Student: The target is a type II toxin-antitoxin system RelE/ParE family toxin from Capnocytophaga.

Target sequence: MDTLKIVWLPQARIQFHEIITYWAEELESVSYVQKIREDVQRVLEILKFSPRIGRTVEDTNEEVRRVTILRNYSIFYKWVEDYHEIQIIAFWDNRNDPNKLDLSY

Starting nanobody, numbered sequentially like the target: EVQLVESGGGLVQAGGSLRLSCAASGSILGMGLNRWYRQAPGKQRELVASIFSSDRTKYVDSVKGRFTISRDNAENTLYLQMNSLKPEDTAVYYCWDLNAFIFSDDYWGQGTQVTVSS

This is the structural model for those sequences.
Amino acid sequence: MDTLKIVWLPQARIQFHEIITYWAEELESVSYVQKIREDVQRVLEILKFSPRIGRTVEDTNEEVRRVTILRNYSIFYKWVEDYHEIQIIAFWDNRNDPNKLDLSY
Amino acid sequence: EVQLVESGGGLVQAGGSLRLSCAASGSILGMGLNRWYRQAPGKQRELVASIFSSDRTKYVDSVKGRFTISRDNAENTLYLQMNSLKPEDTAVYYCWDLNAFIFSDDYWGQGTQVTVSS
Repeated sequence: MDTLKIVWLPQARIQFHEIITYWAEELESVSYVQKIREDVQRVLEILKFSPRIGRTVEDTNEEVRRVTILRNYSIFYKWVEDYHEIQIIAFWDNRNDPNKLDLSY
Repeated sequence: EVQLVESGGGLVQAGGSLRLSCAASGSILGMGLNRWYRQAPGKQRELVASIFSSDRTKYVDSVKGRFTISRDNAENTLYLQMNSLKPEDTAVYYCWDLNAFIFSDDYWGQGTQVTVSS
């Protein structure tokens, strides 16, 4: 059974790193950032077998899907069948200004 | 992506000193948040010291004035200088790197044992 490969695009890697860094420096305990990391990993494992679980996002040039993590964060992704990939295009804090979210990939 | 390897532990008498090192592959330790943790037998792993992206440092009360966290960006190495060691400092010491935490499945190393005899 072939599973899909997860590929983090540069924007998403930077966004994830920035969010984790912010909370890791703000909090003495690692528990919150560990919970974010664990929930992200759990969702990515599901996407490898079930790429359609995310809701489609309107107003994109490509079929972009969204899954929410801990109510505060979203993973935006594309399922690229020709490459057998799930491409992670953004990792977003839902409390940020939505006008700064770039889903053009 | 990143592997962490701790070293420099050993057996030392109370009042003595040790310097722990942590080498990282695939990451520059001096660019982000780094920490030392320790775990004594039968206890939970606890934070010992942090060095932030600004190079500001922070320590738990039990080690303040005795331990110093530092890093060498050129050598990609994190250090913990431990002075005036006490038996209660006996533990396995682990380094922690934010980039390893974010991007690696195995973000803990094997640790290095520090044993302080009275």

Tutor: The structures and binding outcomes here are computed predictions, not measurements.

Student: The first trial is F52→Y, in the binder's CDR2. What does adding a hydroxyl do?

Tutor: The starting design has no reliable pose, so F52 has no assignable contacts. The mutation is expected to make little difference, and the placement stays uncertain.

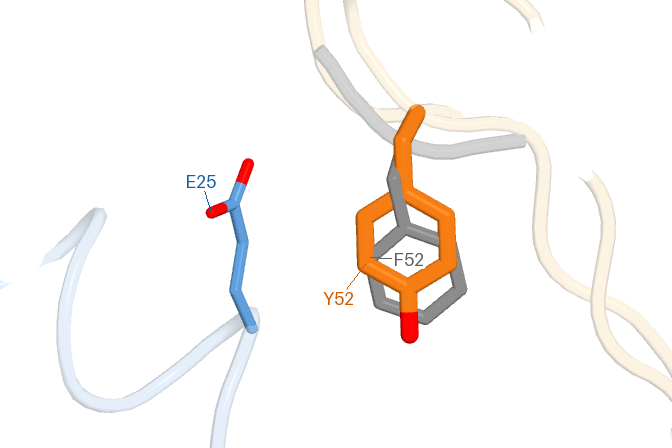
Binder F52→Y near target E25, with the old side chain gray, the new one orange and target residues blue. In every panel, a dashed line is a polar contact in that particular model; the discussion ignores those that don't recur across predictions.

Student: What about D105→W in CDR3, also without known contacts?

Tutor: Expected binding is about the same. The tryptophan rests against target R37 and Q41, but this brings no clear gain, and the start remains the incumbent.

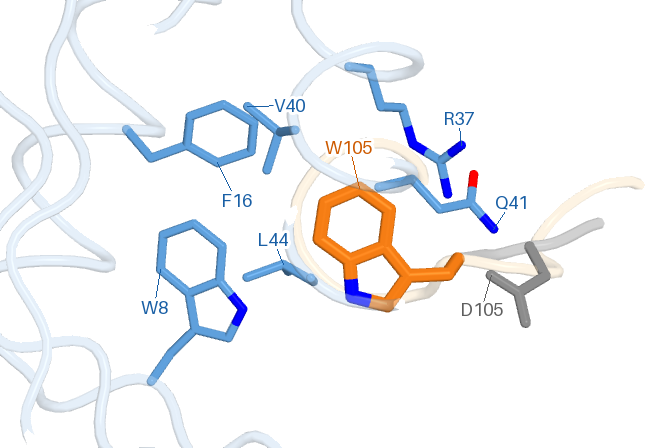
Binder D105→W with target W8, F16, R37, V40, Q41 and L44.

Student: And replacing two unplaced rings together, with F52→N and CDR3's F103→P?

Tutor: That is expected to hurt. No dependable pose emerges to explain why, and neither mutation can be blamed alone.

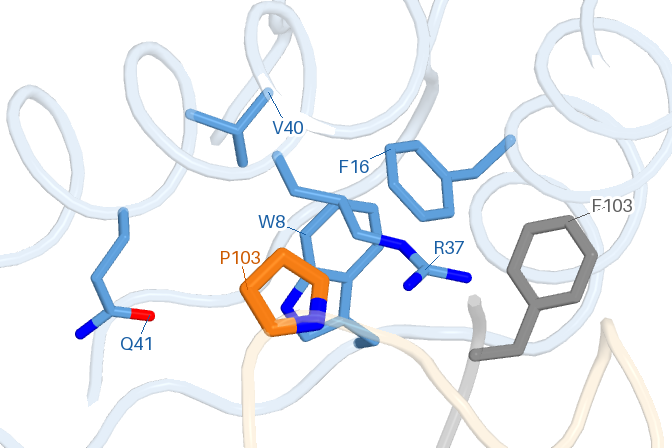
Binder F103→P with target W8, F16, R37, V40 and Q41, the old binder overlaid on the new pose.

Student: N34→S shortens a polar CDR1 residue with no established partner. Does it matter?

Tutor: It is expected to neither help nor hurt, and the binder's position is still unresolved.

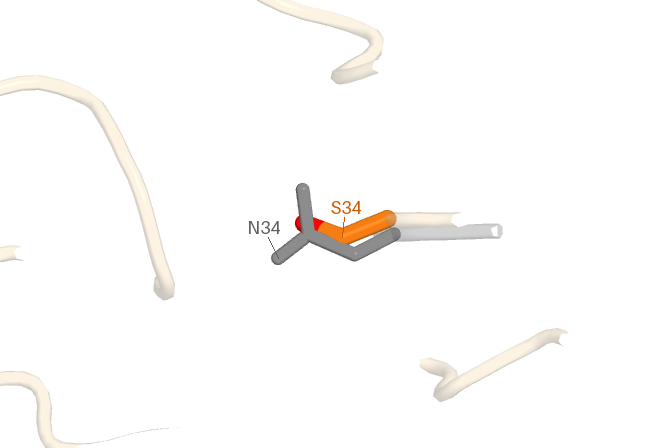
Binder N34→S, with no target residue near enough to draw.

Student: How does F103→Q fare, trading an unplaced ring for an amide?

Tutor: Predicted binding hardly moves. Without a trustworthy pose, that says little about what this position needs.

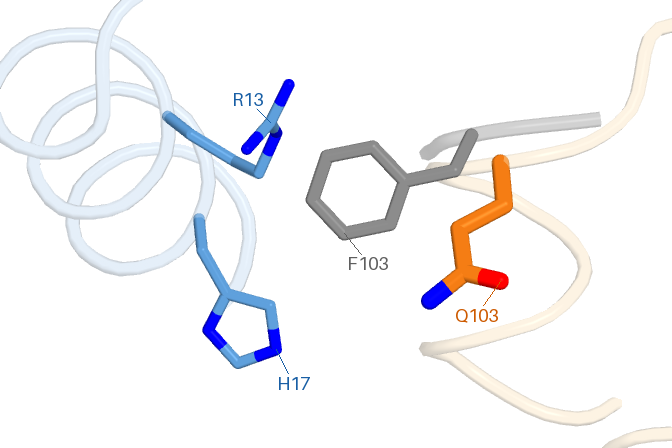
Binder F103→Q with target R13 and H17.

Student: Next come N99→Q and F101→Y together in CDR3, neither with defined contacts beforehand.

Tutor: This is expected to be a stronger binder, and it becomes the incumbent. A pose now emerges: binder Q99 lies against target H17, while binder Y101 meets target V33, Q34 and R37, with a backbone hydrogen bond to that arginine. The pair may seat CDR3 on the target's helices, though this trial cannot divide the credit.

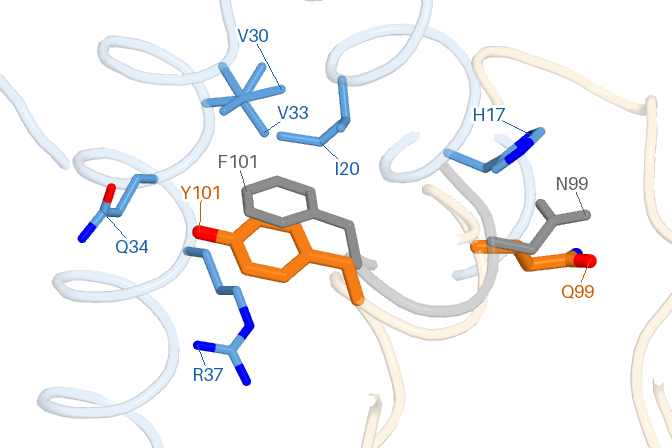
Binder N99→Q and F101→Y with target H17, I20, V30, V33, Q34 and R37.

Student: In that pose, CDR3's I102 nestles against target F16, H17 and I20. What happens with I102→K?

Tutor: It is expected to hurt badly, and the pose becomes unreliable. Burying a charge against this largely nonpolar patch probably costs too much, since lysine must shed its surrounding water.

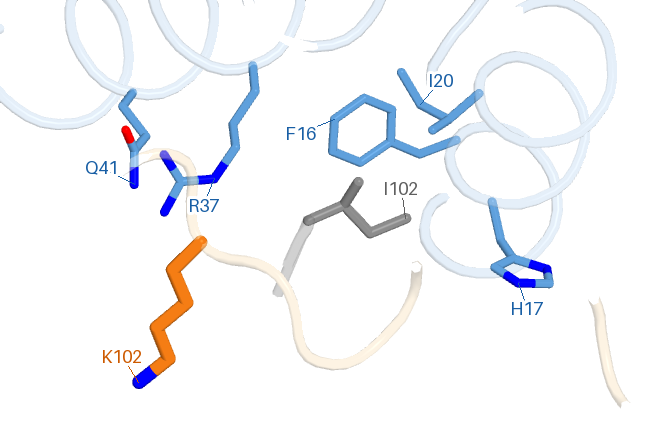
Binder I102→K overlaid on the earlier pose, with target F16, H17, I20, R37 and Q41.

Student: CDR2's S53 hydrogen-bonds to target E25 through both backbone and side chain. What about S53→K?

Tutor: This mutation is expected to help, and it is carried forward. The backbone bond survives, and the lysine leans on target T21. Its longer chain may add useful packing, and its charge plausibly suits the acidic surroundings.

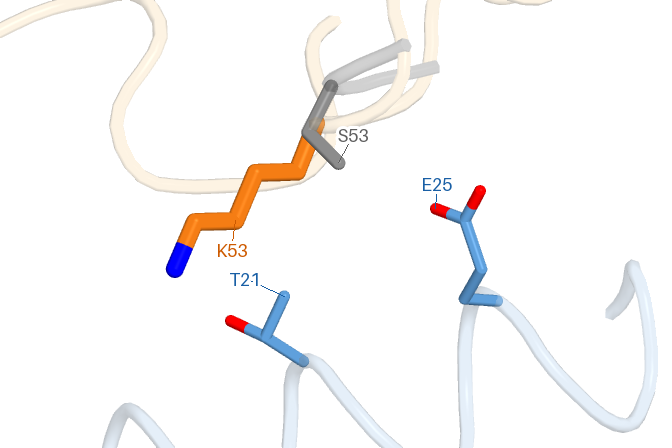
Binder S53→K with target T21 and E25.

Student: Its neighbor F52 now lies against target A24, E25 and E28. What does F52→G do?

Tutor: The result is expected to be a much weaker binder, with no settled pose. Glycine removes the ring's packing surface and loosens the backbone, and either could unseat CDR2.

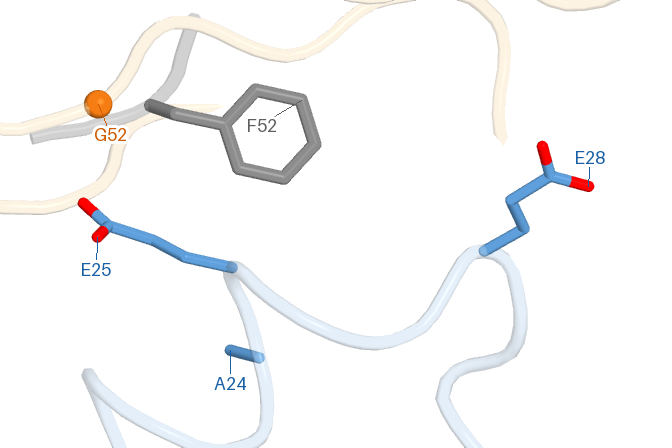
Binder F52→G with target A24, E25 and E28.

Student: CDR3's Y107 rests on target R37. Suppose it loses its hydroxyl through Y107→F?

Tutor: That is expected to hurt. The phenylalanine only grazes R37, binder S104 loses its backbone bond to that residue, and binder W96 leaves target V30. Binder S54 and R56 gain hydrogen bonds to target E25, apparently too little compensation. The hydroxyl may help position CDR3.

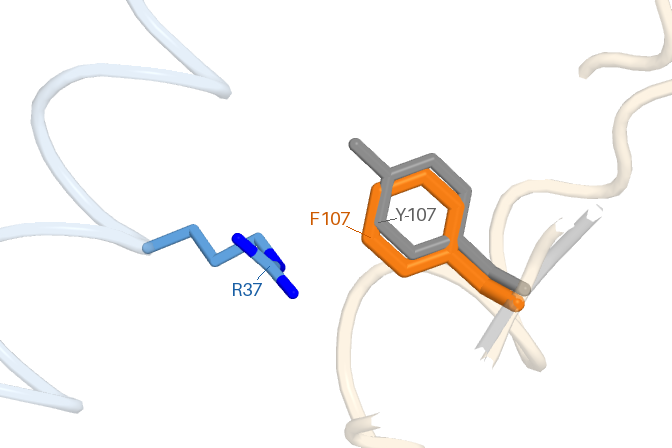
Binder Y107→F with target R37.

Student: Binder Q99 touches target H17. What if Q99→N restores the original residue?

Tutor: Expected binding is essentially unchanged, so the incumbent keeps Q99. Asparagine still reaches H17, although some contacts shift elsewhere. This suggests that F101→Y supplies most of the earlier pair's benefit.

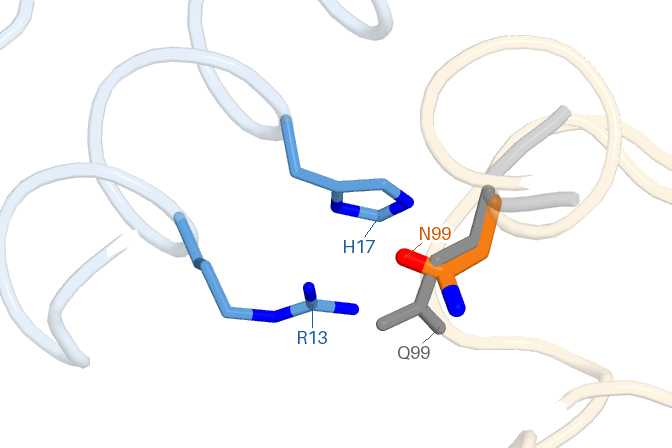
Binder Q99→N with target R13 and H17.

Student: CDR3's L98 sits against target I20 and T21. How does L98→S do?

Tutor: It is expected to hurt severely, and the binder no longer has a clear placement. In this incumbent, the leucine's nonpolar bulk seems to help hold the loop on the helix.

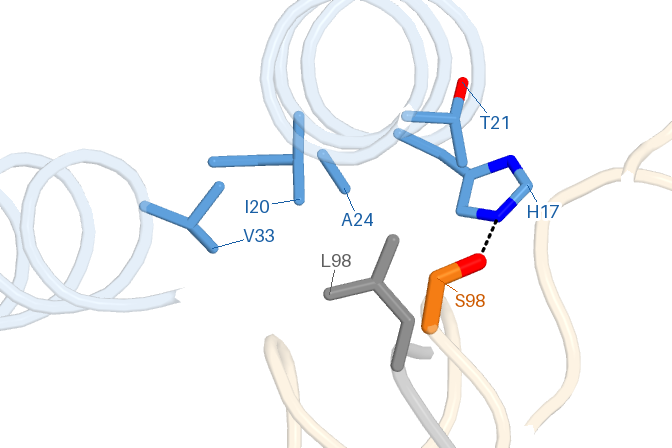
Binder L98→S with target H17, I20, T21, A24 and V33.

Student: Back to binder I102, on target F16, H17 and I20. What about I102→L?

Tutor: This is expected to be a stronger binder, and it takes over as incumbent. Leucine keeps the same partners, and binder L98 now also reaches target H17. Binder K53 loses its backbone bond to target E25, while binder W96 and Y101 leave target V30 and V33, respectively. Leucine's different branching may fit the patch better, but the contacts alone don't explain the gain.

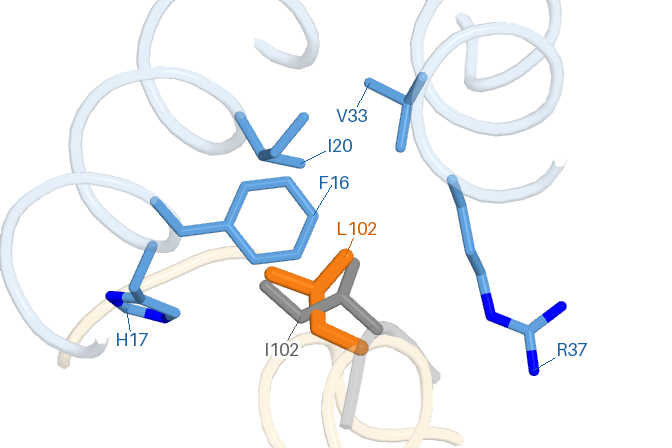
Binder I102→L with target F16, H17, I20, V33 and R37.

Student: CDR2's S54 makes backbone and side-chain hydrogen bonds to target E25. What follows from S54→Y?

Tutor: A weaker binder is expected. The tyrosine finds no lasting partner, and binder R56 loses its salt bridge to target E28. Binder K53 trades target T21 for a salt bridge with E18, and binder Y107 gains contact with target R37. The ring is probably too bulky to reproduce serine's close bonds.

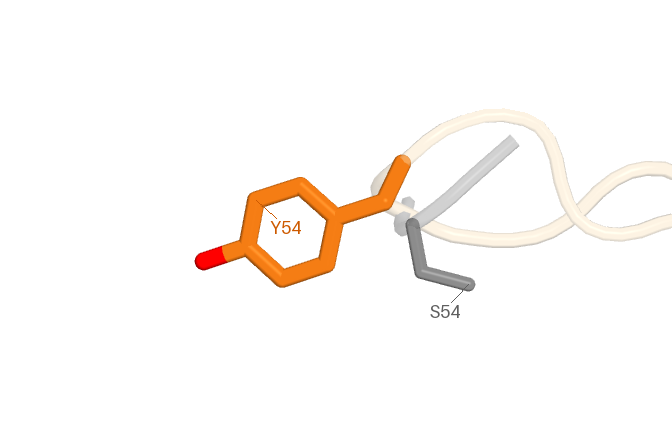
Binder S54→Y, the old binder overlaid on the new pose, with no target residue near enough to draw.

Student: CDR3's F103 lies against target W8, R13 and F16. And F103→L?

Tutor: It is expected to hurt greatly, leaving no credible pose. Being nonpolar seems insufficient here: a flat ring can engage aromatic neighbors and arginine in ways leucine cannot.

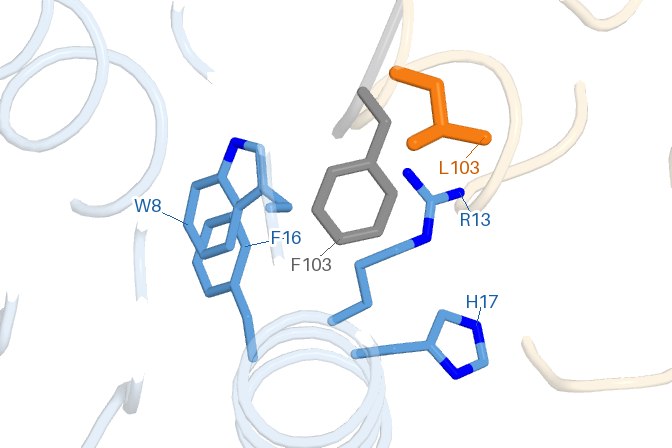
Binder F103→L overlaid on the earlier pose, with target W8, R13, F16 and H17.

Student: Binder L98 now touches target H17, I20 and T21. What does L98→S do in this incumbent?

Tutor: Here it is expected to help, and it is kept. The serine hydrogen-bonds to target H17, binder L102 gains contact with target R37, and binder K53 leaves target T21. Only I102→L separates this from the earlier L98→S variant, so the effect depends on position 102. Perhaps leucine there anchors the loop well enough for position 98 to exchange packing for a polar bond.

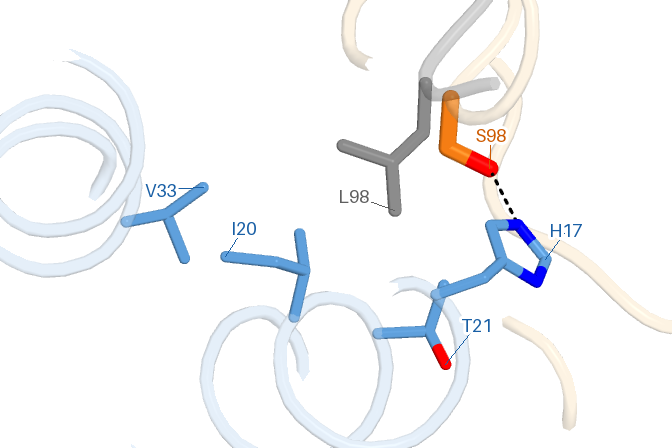
Binder L98→S with target H17, I20, T21 and V33.

Student: Binder Y101 holds target R37 through packing and a backbone bond, and binder F103 still meets target W8, R13 and F16. What about Y101→W with F103→L?

Tutor: Together they are expected to hurt. The tryptophan keeps R37 and adds target V33 and Q34, and binder R35 reaches target V30, but the leucine retains only target R13. Given the trial of F103→L alone, the lost ring is the likely cause. The tryptophan's own effect is not isolated.

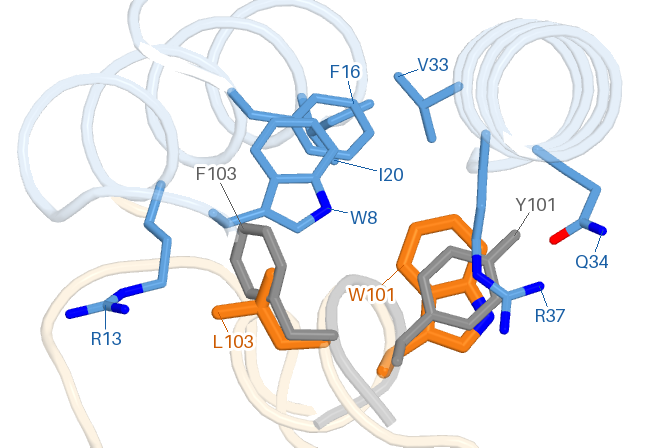
Binder Y101→W and F103→L with target W8, R13, F16, I20, V33, Q34 and R37.

Student: And Y101→E, putting an acid where the binder's tyrosine meets target R37?

Tutor: That is expected to be a far weaker binder, and no reliable pose remains. An opposite charge near arginine apparently cannot replace the tyrosine's broad packing surface.

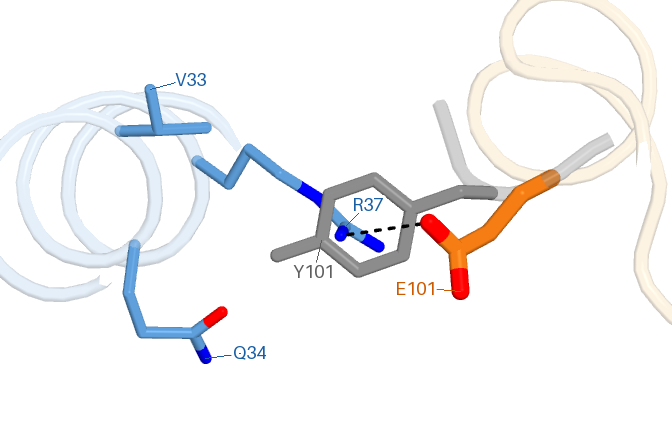
Binder Y101→E with target V33, Q34 and R37.

Student: Which design is best overall?

Tutor: The incumbent carrying S53→K, L98→S, N99→Q, F101→Y and I102→L. It is expected to be a far stronger binder than the start, though confidence in its predicted interface is only moderate.

Final sequence: EVQLVESGGGLVQAGGSLRLSCAASGSILGMGLNRWYRQAPGKQRELVASIFKSDRTKYVDSVKGRFTISRDNAENTLYLQMNSLKPEDTAVYYCWDSQAYLFSDDYWGQGTQVTVSS

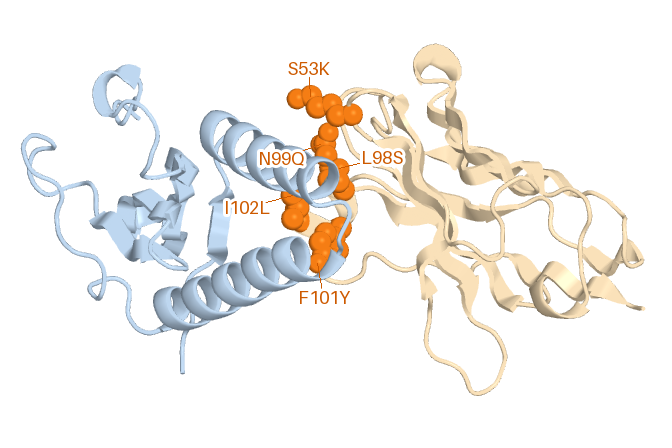
The final complex, with the target pale blue, the binder pale orange and side chains that differ from the start as orange spheres.

Student: So what does this target want from a binder?

Tutor: The predictions favor a CDR3 built around tyrosine at 101 against target R37, leucine at 102 against target F16, H17, I20 and R37, and phenylalanine at 103 against target W8, R13 and F16. Beside target H17, either glutamine or asparagine serves at binder position 99, while serine at 98 is favored only once 102 is leucine.

In CDR2, they favor a ring at 52 against target A24 and E25, with polar partners for the target's acids nearby. In the final model, binder K53 pairs with target E18, the small binder S54 bonds to target E25, binder R56 bridges to target E25 and E28, and binder K58 also pairs with E28.

On the binder, they disfavor glycine at 52, a bulky ring at 54, an acid at 101, lysine at 102, leucine at 103 and removing the hydroxyl at 107.